Interviewer: The target is a bacterial glyoxalase/bleomycin resistance protein/dioxygenase.

Target sequence: MKPTFPAAVPEIPVRDIQAAAAYYQNHFGFTLDWLATDLGLAGISKGQCRLFLADADFRQHYGTAGPVLTWLNLDSNDEVDALYRSWRASEARLLCAPESKPWGLHEFTAADPDGNLFRVFHDFGTAGRAEAG

Starting binder: PTRAERLLFEIARVVVLRAEQREGPNPDPAKVVGTFVRVLNRNEEQLAGIADRVAAIKARLESLSPADALEEIRELARQR

In silico complex, binder last:
Amino acid sequence: MKPTFPAAVPEIPVRDIQAAAAYYQNHFGFTLDWLATDLGLAGISKGQCRLFLADADFRQHYGTAGPVLTWLNLDSNDEVDALYRSWRASEARLLCAPESKPWGLHEFTAADPDGNLFRVFHDFGTAGRAEAG
Amino acid sequence: PTRAERLLFEIARVVVLRAEQREGPNPDPAKVVGTFVRVLNRNEEQLAGIADRVAAIKARLESLSPADALEEIRELARQR
Repeated sequence: MKPTFPAAVPEIPVRDIQAAAAYYQNHFGFTLDWLATDLGLAGISKGQCRLFLADADFRQHYGTAGPVLTWLNLDSNDEVDALYRSWRASEARLLCAPESKPWGLHEFTAADPDGNLFRVFHDFGTAGRAEAG
Repeated sequence: PTRAERLLFEIARVVVLRAEQREGPNPDPAKVVGTFVRVLNRNEEQLAGIADRVAAIKARLESLSPADALEEIRELARQR
């Protein structure tokens, strides 16, 4: 049996590793797994989602560094709404409230201080017949 | 491996990665060892579940030549 791809670990560009790690912990509910400000890098996780935070010094040898958009696929519309409420309560920057789009996604968008985005969604257009259970 | 052990191995990997990124394939061993120990010390809370192992690693690295200590760190970096 050939292995599948492992879960990816996105690298999120930030200006200040320590400030960004604190933001992701306090506002997005991530766990700080390790912090290496000397290296310009930190590891954070929430459930199966693992991210690196990387500053410009770390990234200078890898080319482009832009704000990134990460899609977080949740298991239901209700979970999307629940995460929105949790992030609202923790005062994360929320660009919009959850909305079911004509293309079959129930989604909202949040931002970190460096302009990186999370688009939190559930695809009810292909999974919706099973969700009523 | 436990979560704390995975963190230990990941720290070793990123320390070596960063050293090679900055200095090429033959980074200064003493600088890599110093950085690794500082990162371990900064993350003691996250590594508390293996505090005895971390202490043993730090002591062993101190007892080795810098070149041998770097190779120990690279071996940790190759776990998983």

All structures and effects on binding here are computed, with nothing measured in the laboratory.

What happens when the binder takes Glu10 to Leu, Val39 to Arg and Arg42 to Met?

Designer: The modelled interface deteriorates. Position 10 is in the binder's first helix and the others in its second, but neither this design nor the start is placed reliably on the target, so contacts offer no explanation. The start remains the template, the best design so far.

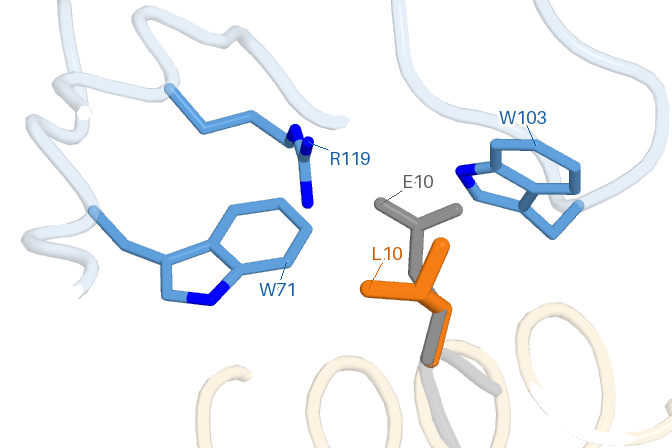
Binder Glu10 to Leu, overlaid near target Trp71, Trp103 and Arg119, with the old side chain gray, the new orange and target residues blue. Here and below, any dashes link polar atoms that lie close in one sampled model; the discussion ignores those that don't recur across predictions.

Interviewer: What about Glu10 to Asn with Ile11 to Tyr?

Designer: This pair also makes the modelled interface deteriorate. The first helix loses a charge and gains an aromatic ring, but where either sits against the target is uncertain.

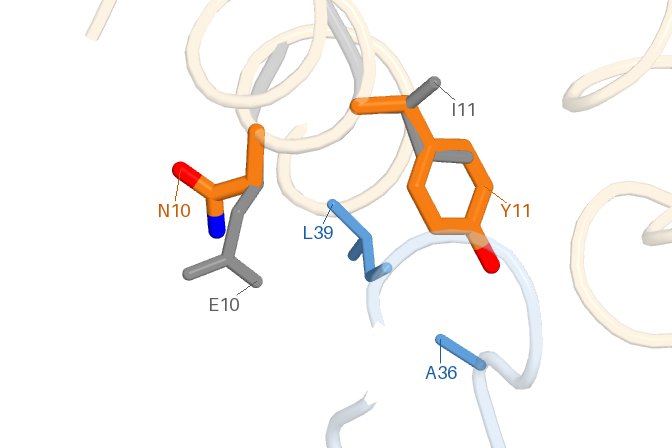
Binder Glu10 to Asn and Ile11 to Tyr, overlaid near target Ala36 and Leu39.

Interviewer: And Glu10 to Arg with Val15 to Ile?

Designer: Again the modelled interface deteriorates. The first helix gets a charge reversal and a bulkier hydrophobic residue together, with no dependable pose to help separate their effects.

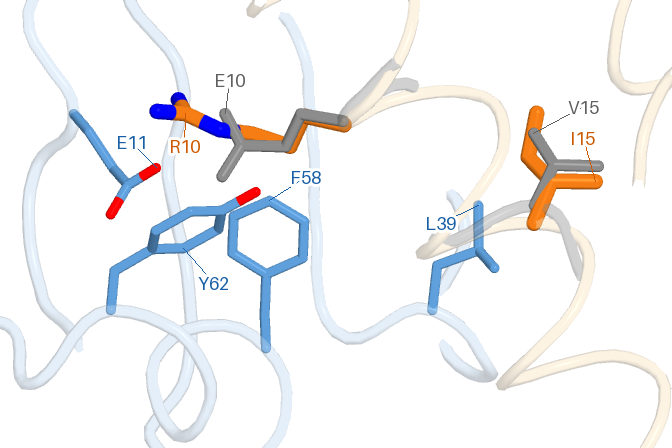
Binder Glu10 to Arg and Val15 to Ile, overlaid near target Glu11, Leu39, Phe58 and Tyr62.

Interviewer: How do Arg3 to Lys and Val14 to Arg fare?

Designer: Against the template, the modelled interface deteriorates. Of these first-helix swaps, Val14 to Arg is chemically the more drastic, trading a small hydrophobic group for a long charged one, but the binder's placement stays unresolved.

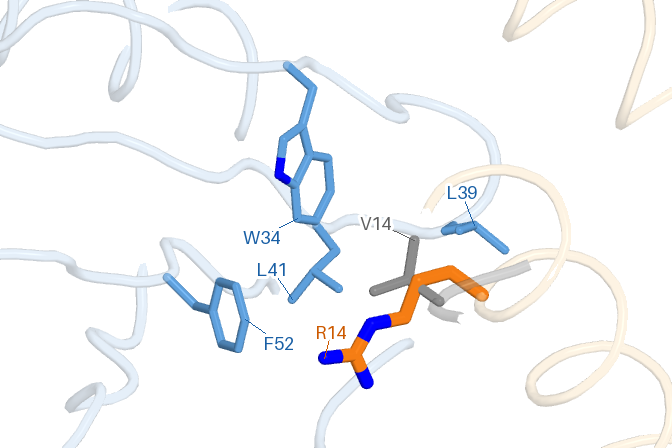
Binder Val14 to Arg, with target Trp34, Leu39, Leu41 and Phe52.

Interviewer: Suppose Glu10 to Leu comes with Gln21 to Lys, further along that helix?

Designer: The modelled interface deteriorates. Both swaps make the binder more positive, though there are no trustworthy contacts to connect that with the result.

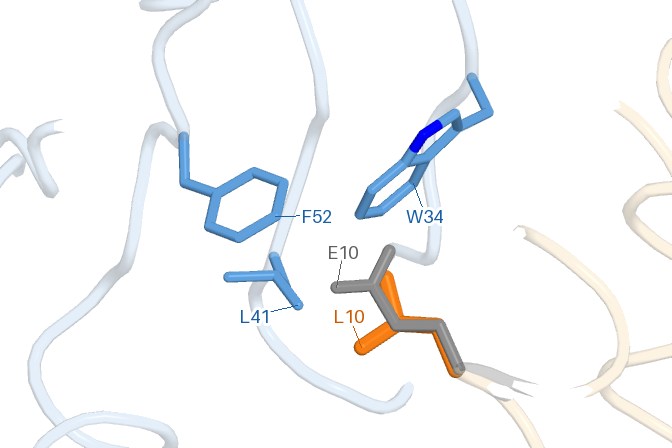
Binder Glu10 to Leu, overlaid near target Trp34, Leu41 and Phe52.

Interviewer: What does Glu10 to Tyr do alone?

Designer: It makes the modelled interface deteriorate. The pose is still uncertain, but every design replacing Glu10 has lost ground, which suggests that the acid is useful.

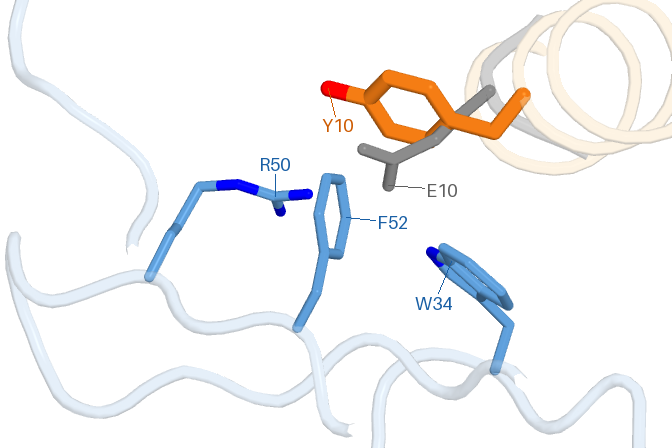
Binder Glu10 to Tyr, with target Trp34, Arg50 and Phe52.

Interviewer: And Leu7 to Ile, Val39 to Ala and Asn43 to Asp?

Designer: With these, the modelled interface deteriorates. Branching shifts in a first-helix side chain, while the second helix loses bulk and gains an acid. Without a settled pose, I cannot single out a cause.

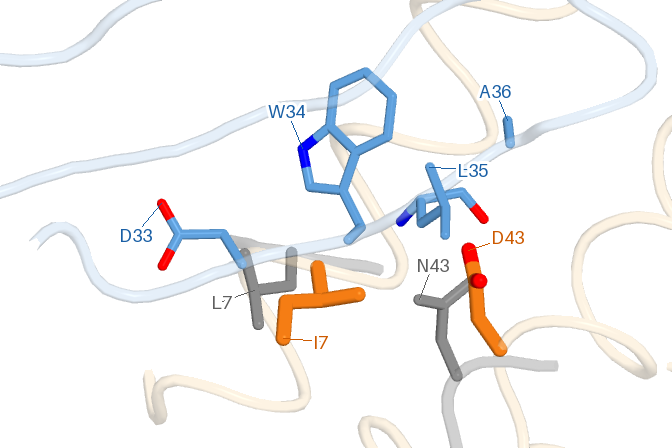
Binder Leu7 to Ile and Asn43 to Asp, with target Asp33, Trp34, Leu35 and Ala36.

Interviewer: What comes of Val39 to Leu with Gln46 to Phe?

Designer: The modelled interface is essentially unchanged. Extra hydrophobic bulk on the second helix leaves the placement in doubt, and the template stays.

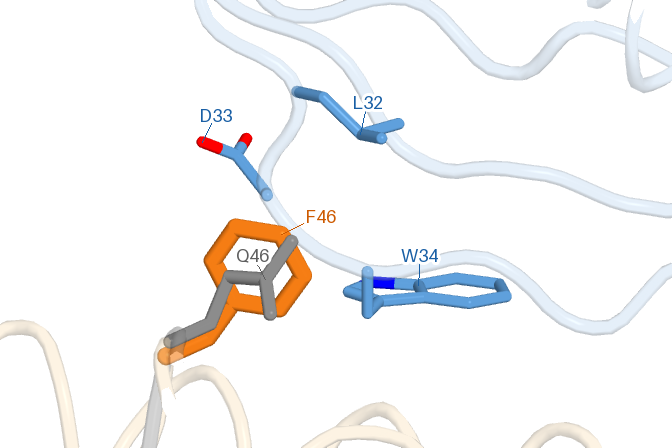
Binder Gln46 to Phe, with target Leu32, Asp33 and Trp34.

Interviewer: How about Glu10 to Phe with Val14 to Ala?

Designer: Here the modelled interface deteriorates. That fits a preference for Glu10, although shrinking Val14 could also matter, and the contacts are too uncertain to decide.

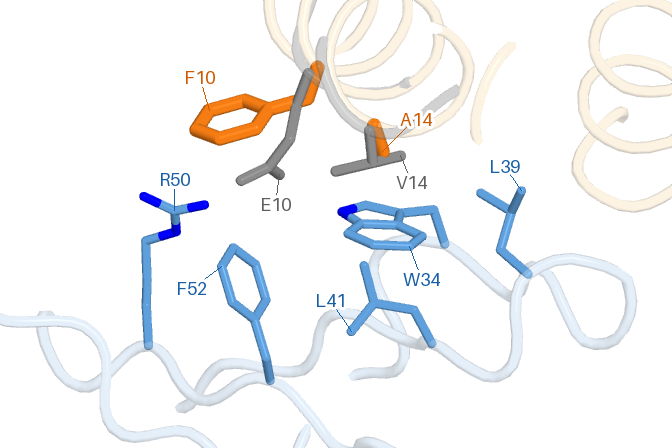
Binder Glu10 to Phe and Val14 to Ala, with target Trp34, Leu39, Leu41, Arg50 and Phe52.

Interviewer: And Ile11 to Val with Val39 to Ala?

Designer: The modelled interface deteriorates once more. Each swap trims a hydrophobic side chain, but no reliable pose shows what that costs.

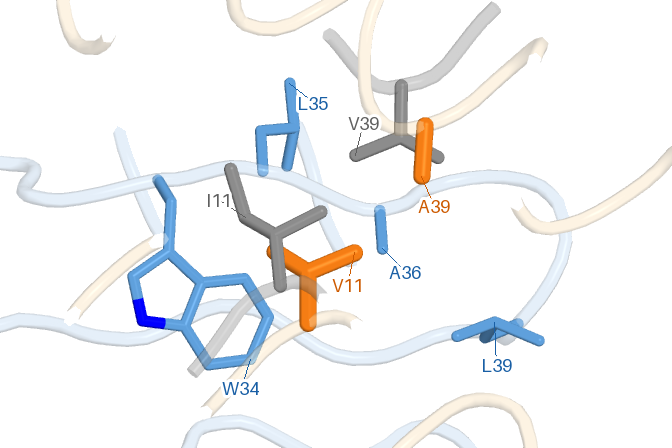
Binder Ile11 to Val and Val39 to Ala, with target Trp34, Leu35, Ala36 and Leu39.

Interviewer: What follows from Thr35 to Ile and Arg42 to Gln?

Designer: The modelled interface improves, and the binder now has a credible pose. On its second helix, Gln42 rests against target Leu35 and hydrogen-bonds to target Thr37, including its backbone. Binder Ile35 only grazes target Asp38 and Leu39. An amide can both donate and accept hydrogen bonds, which may suit this end of the target's strand, but neither swap is tested alone. Both enter the template.

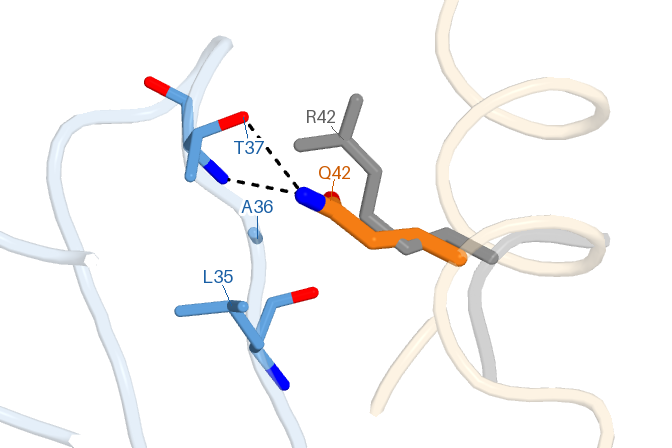
Binder Arg42 to Gln, with target Leu35, Ala36 and Thr37.

Interviewer: What about Arg18 to Ala, in the first helix?

Designer: That swap improves the modelled interface. Arg18 lies against target Leu39, Asp57 and Phe58, with a salt bridge to Asp57 and a hydrogen bond to its backbone. Alanine keeps only the Leu39 contact. Binder Arg22 also loses a hydrogen bond to the backbone of target Asp38, while binder Ile35 settles onto Leu39. Perhaps the smaller residue lets the helices fit better around that leucine. Ala18 is carried forward.

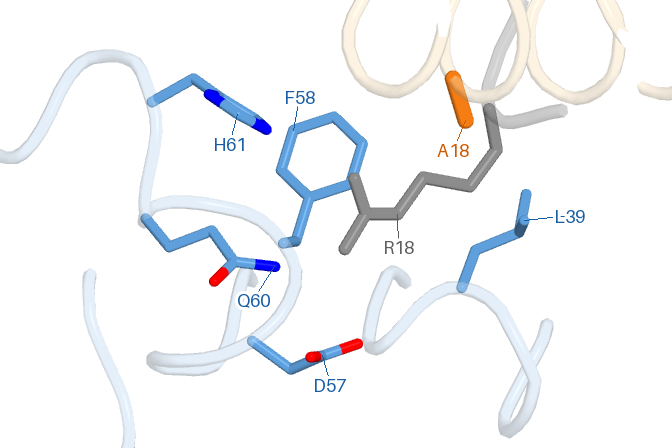
Binder Arg18 to Ala, with target Leu39, Asp57, Phe58, Gln60 and His61.

Interviewer: And Leu7 to Asn with Ser63 to Ala?

Designer: Together they improve the modelled interface. Binder Leu7 leans on target Trp34, whereas Asn7 meets target Asp33 and hydrogen-bonds to its backbone, plausibly satisfying an exposed polar group on the strand. Binder Glu10 gains contact with target Phe52, and binder Gln46 with Asp33, while binder Ile35 loses its packing against target Leu39. Position 63, in the third helix, has no lasting target contact either way. This design becomes the template.

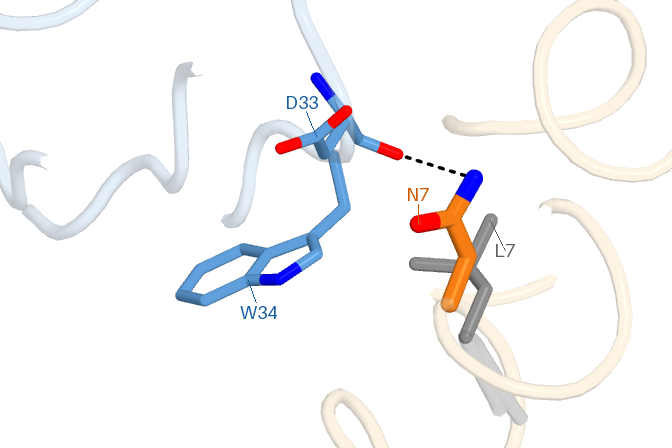
Binder Leu7 to Asn, with target Asp33 and Trp34.

Interviewer: How does a design with Pro1 to Ser, Val39 to Thr and Gln42 to Glu fare?

Designer: Its modelled interface improves. Binder Glu42 keeps the glutamine's contact with target Leu35 and hydrogen bonds to target Thr37, and adds packing against that threonine. Binder Thr39 sits on target Ala36, as the similarly shaped valine does, and position 1, in a loop, makes no consistent contact before or after. A carboxylate may be the better hydrogen-bond acceptor here, but the credit cannot be divided. All three are kept.

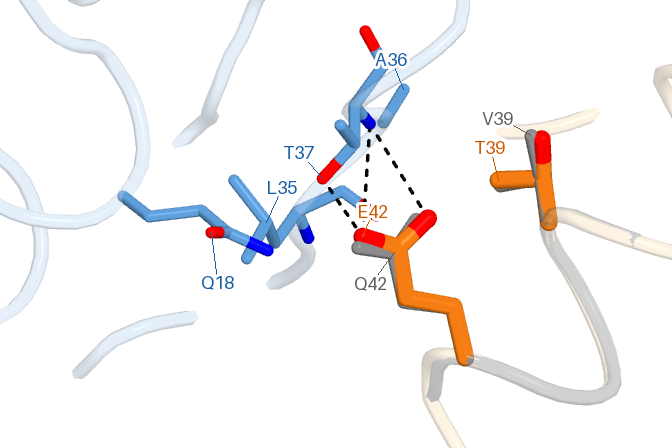
Binder Gln42 to Glu and Val39 to Thr, with target Gln18, Leu35, Ala36 and Thr37.

Interviewer: What happens with Asn7 to Leu?

Designer: The modelled interface deteriorates. Leucine returns to target Trp34, giving up the packing and backbone hydrogen bond at target Asp33. Binder Ile11 also loses its hold on Trp34, and binder Gln46 on Asp33. This reversal isolates position 7 and suggests that the backbone bond helps align the surrounding contacts. Asn7 stays.

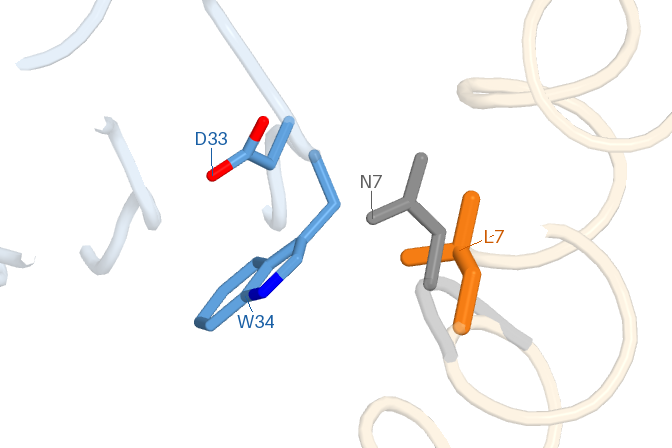
Binder Asn7 to Leu, with target Asp33 and Trp34.

Interviewer: And Arg3 to Asn?

Designer: The modelled interface holds about level. Binder Arg3 only brushes target Thr31 and Asp33, and asparagine makes no persistent contact, so there seems little to lose. The template keeps arginine.

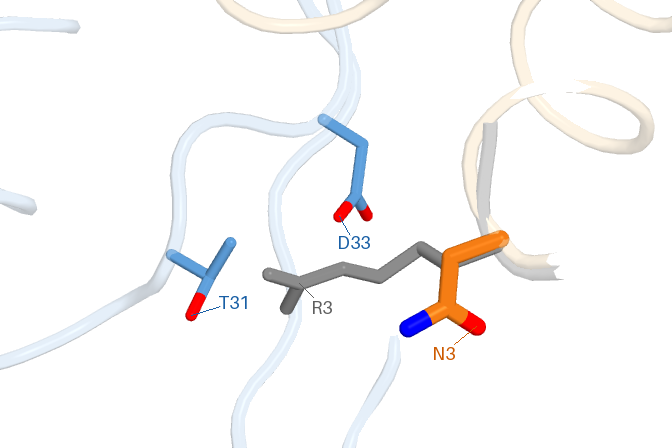
Binder Arg3 to Asn, with target Thr31 and Asp33.

Interviewer: What about Gln21 to Met with Pro29 to Ala?

Designer: With that pair, the modelled interface deteriorates. Binder Gln21 touches and hydrogen-bonds to Tyr62 in a target loop, and methionine keeps only the packing. Position 29, in the binder's second helix, has no stable target contact in either form. The lost bond is a plausible cause, though removing proline could alter the helix. Neither swap is kept.

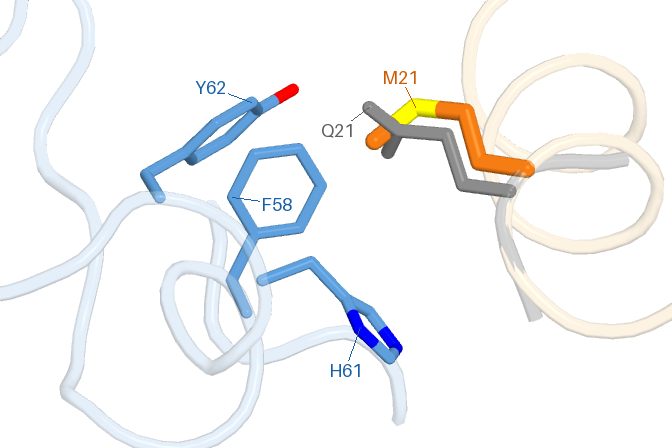
Binder Gln21 to Met, with target Phe58, His61 and Tyr62.

Interviewer: And Asn43 to Glu, in the second helix?

Designer: The modelled interface deteriorates sharply. Both residues pack against target Trp34 and Leu35 and hydrogen-bond to the Leu35 backbone. Binder Glu42 loses its packing on that leucine, which hardly explains so large a drop. Possibly a longer, charged side chain fits poorly beside Glu42 and a target strand already carrying Asp33. Asn43 remains.

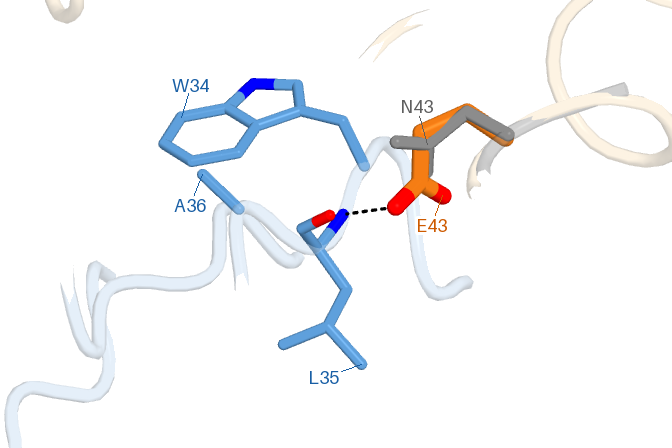
Binder Asn43 to Glu, with target Trp34, Leu35 and Ala36.

Interviewer: Which design is best overall?

Designer: The one carrying Ser1, Asn7, Ala18, Ile35, Thr39, Glu42 and Ala63. Its modelled interface improves greatly on the start and is predicted with confidence.

Final binder: STRAERNLFEIARVVVLAAEQREGPNPDPAKVVGIFVRTLNENEEQLAGIADRVAAIKARLEALSPADALEEIRELARQR

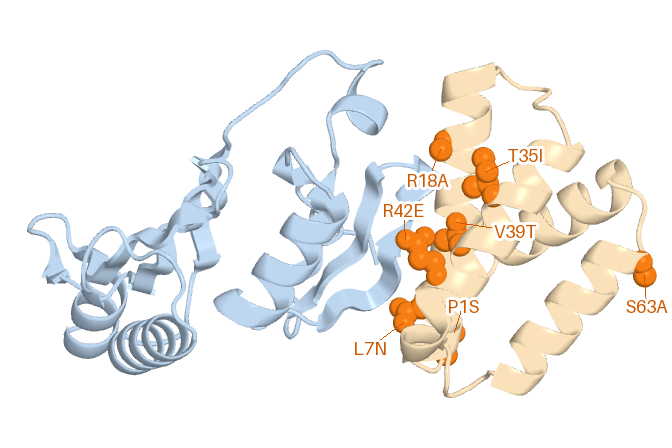
The final complex, with the target pale blue, the binder pale orange and side chains that differ from the start as orange spheres.

Interviewer: What does this target want from a binder?

Designer: The predictions favor two helices that hydrogen-bond to the target's backbone from Asp33 to Thr37, using short amides at binder positions 7 and 43 and glutamate at 42. Alongside them, binder Thr39 and Gln46 rest on target Ala36 and Asp33.

They also favor modestly sized nonpolar residues, binder Ile11, Val14 and Ala18, over the target's patch of Trp34, Leu39 and Leu41. Polar partners surround that patch. Binder Glu10 hydrogen-bonds to Trp34 and pairs with target Arg50, binder Gln21 bonds to target Tyr62, and binder Arg22 and Arg38 form salt bridges with target Asp57 and Asp38 respectively, though no swap tests those two binder arginines.

On the binder, the predictions argue against leucine at 7, arginine at 18 and especially glutamate at 43. They also discourage replacing Glu10 and, less certainly, Gln21.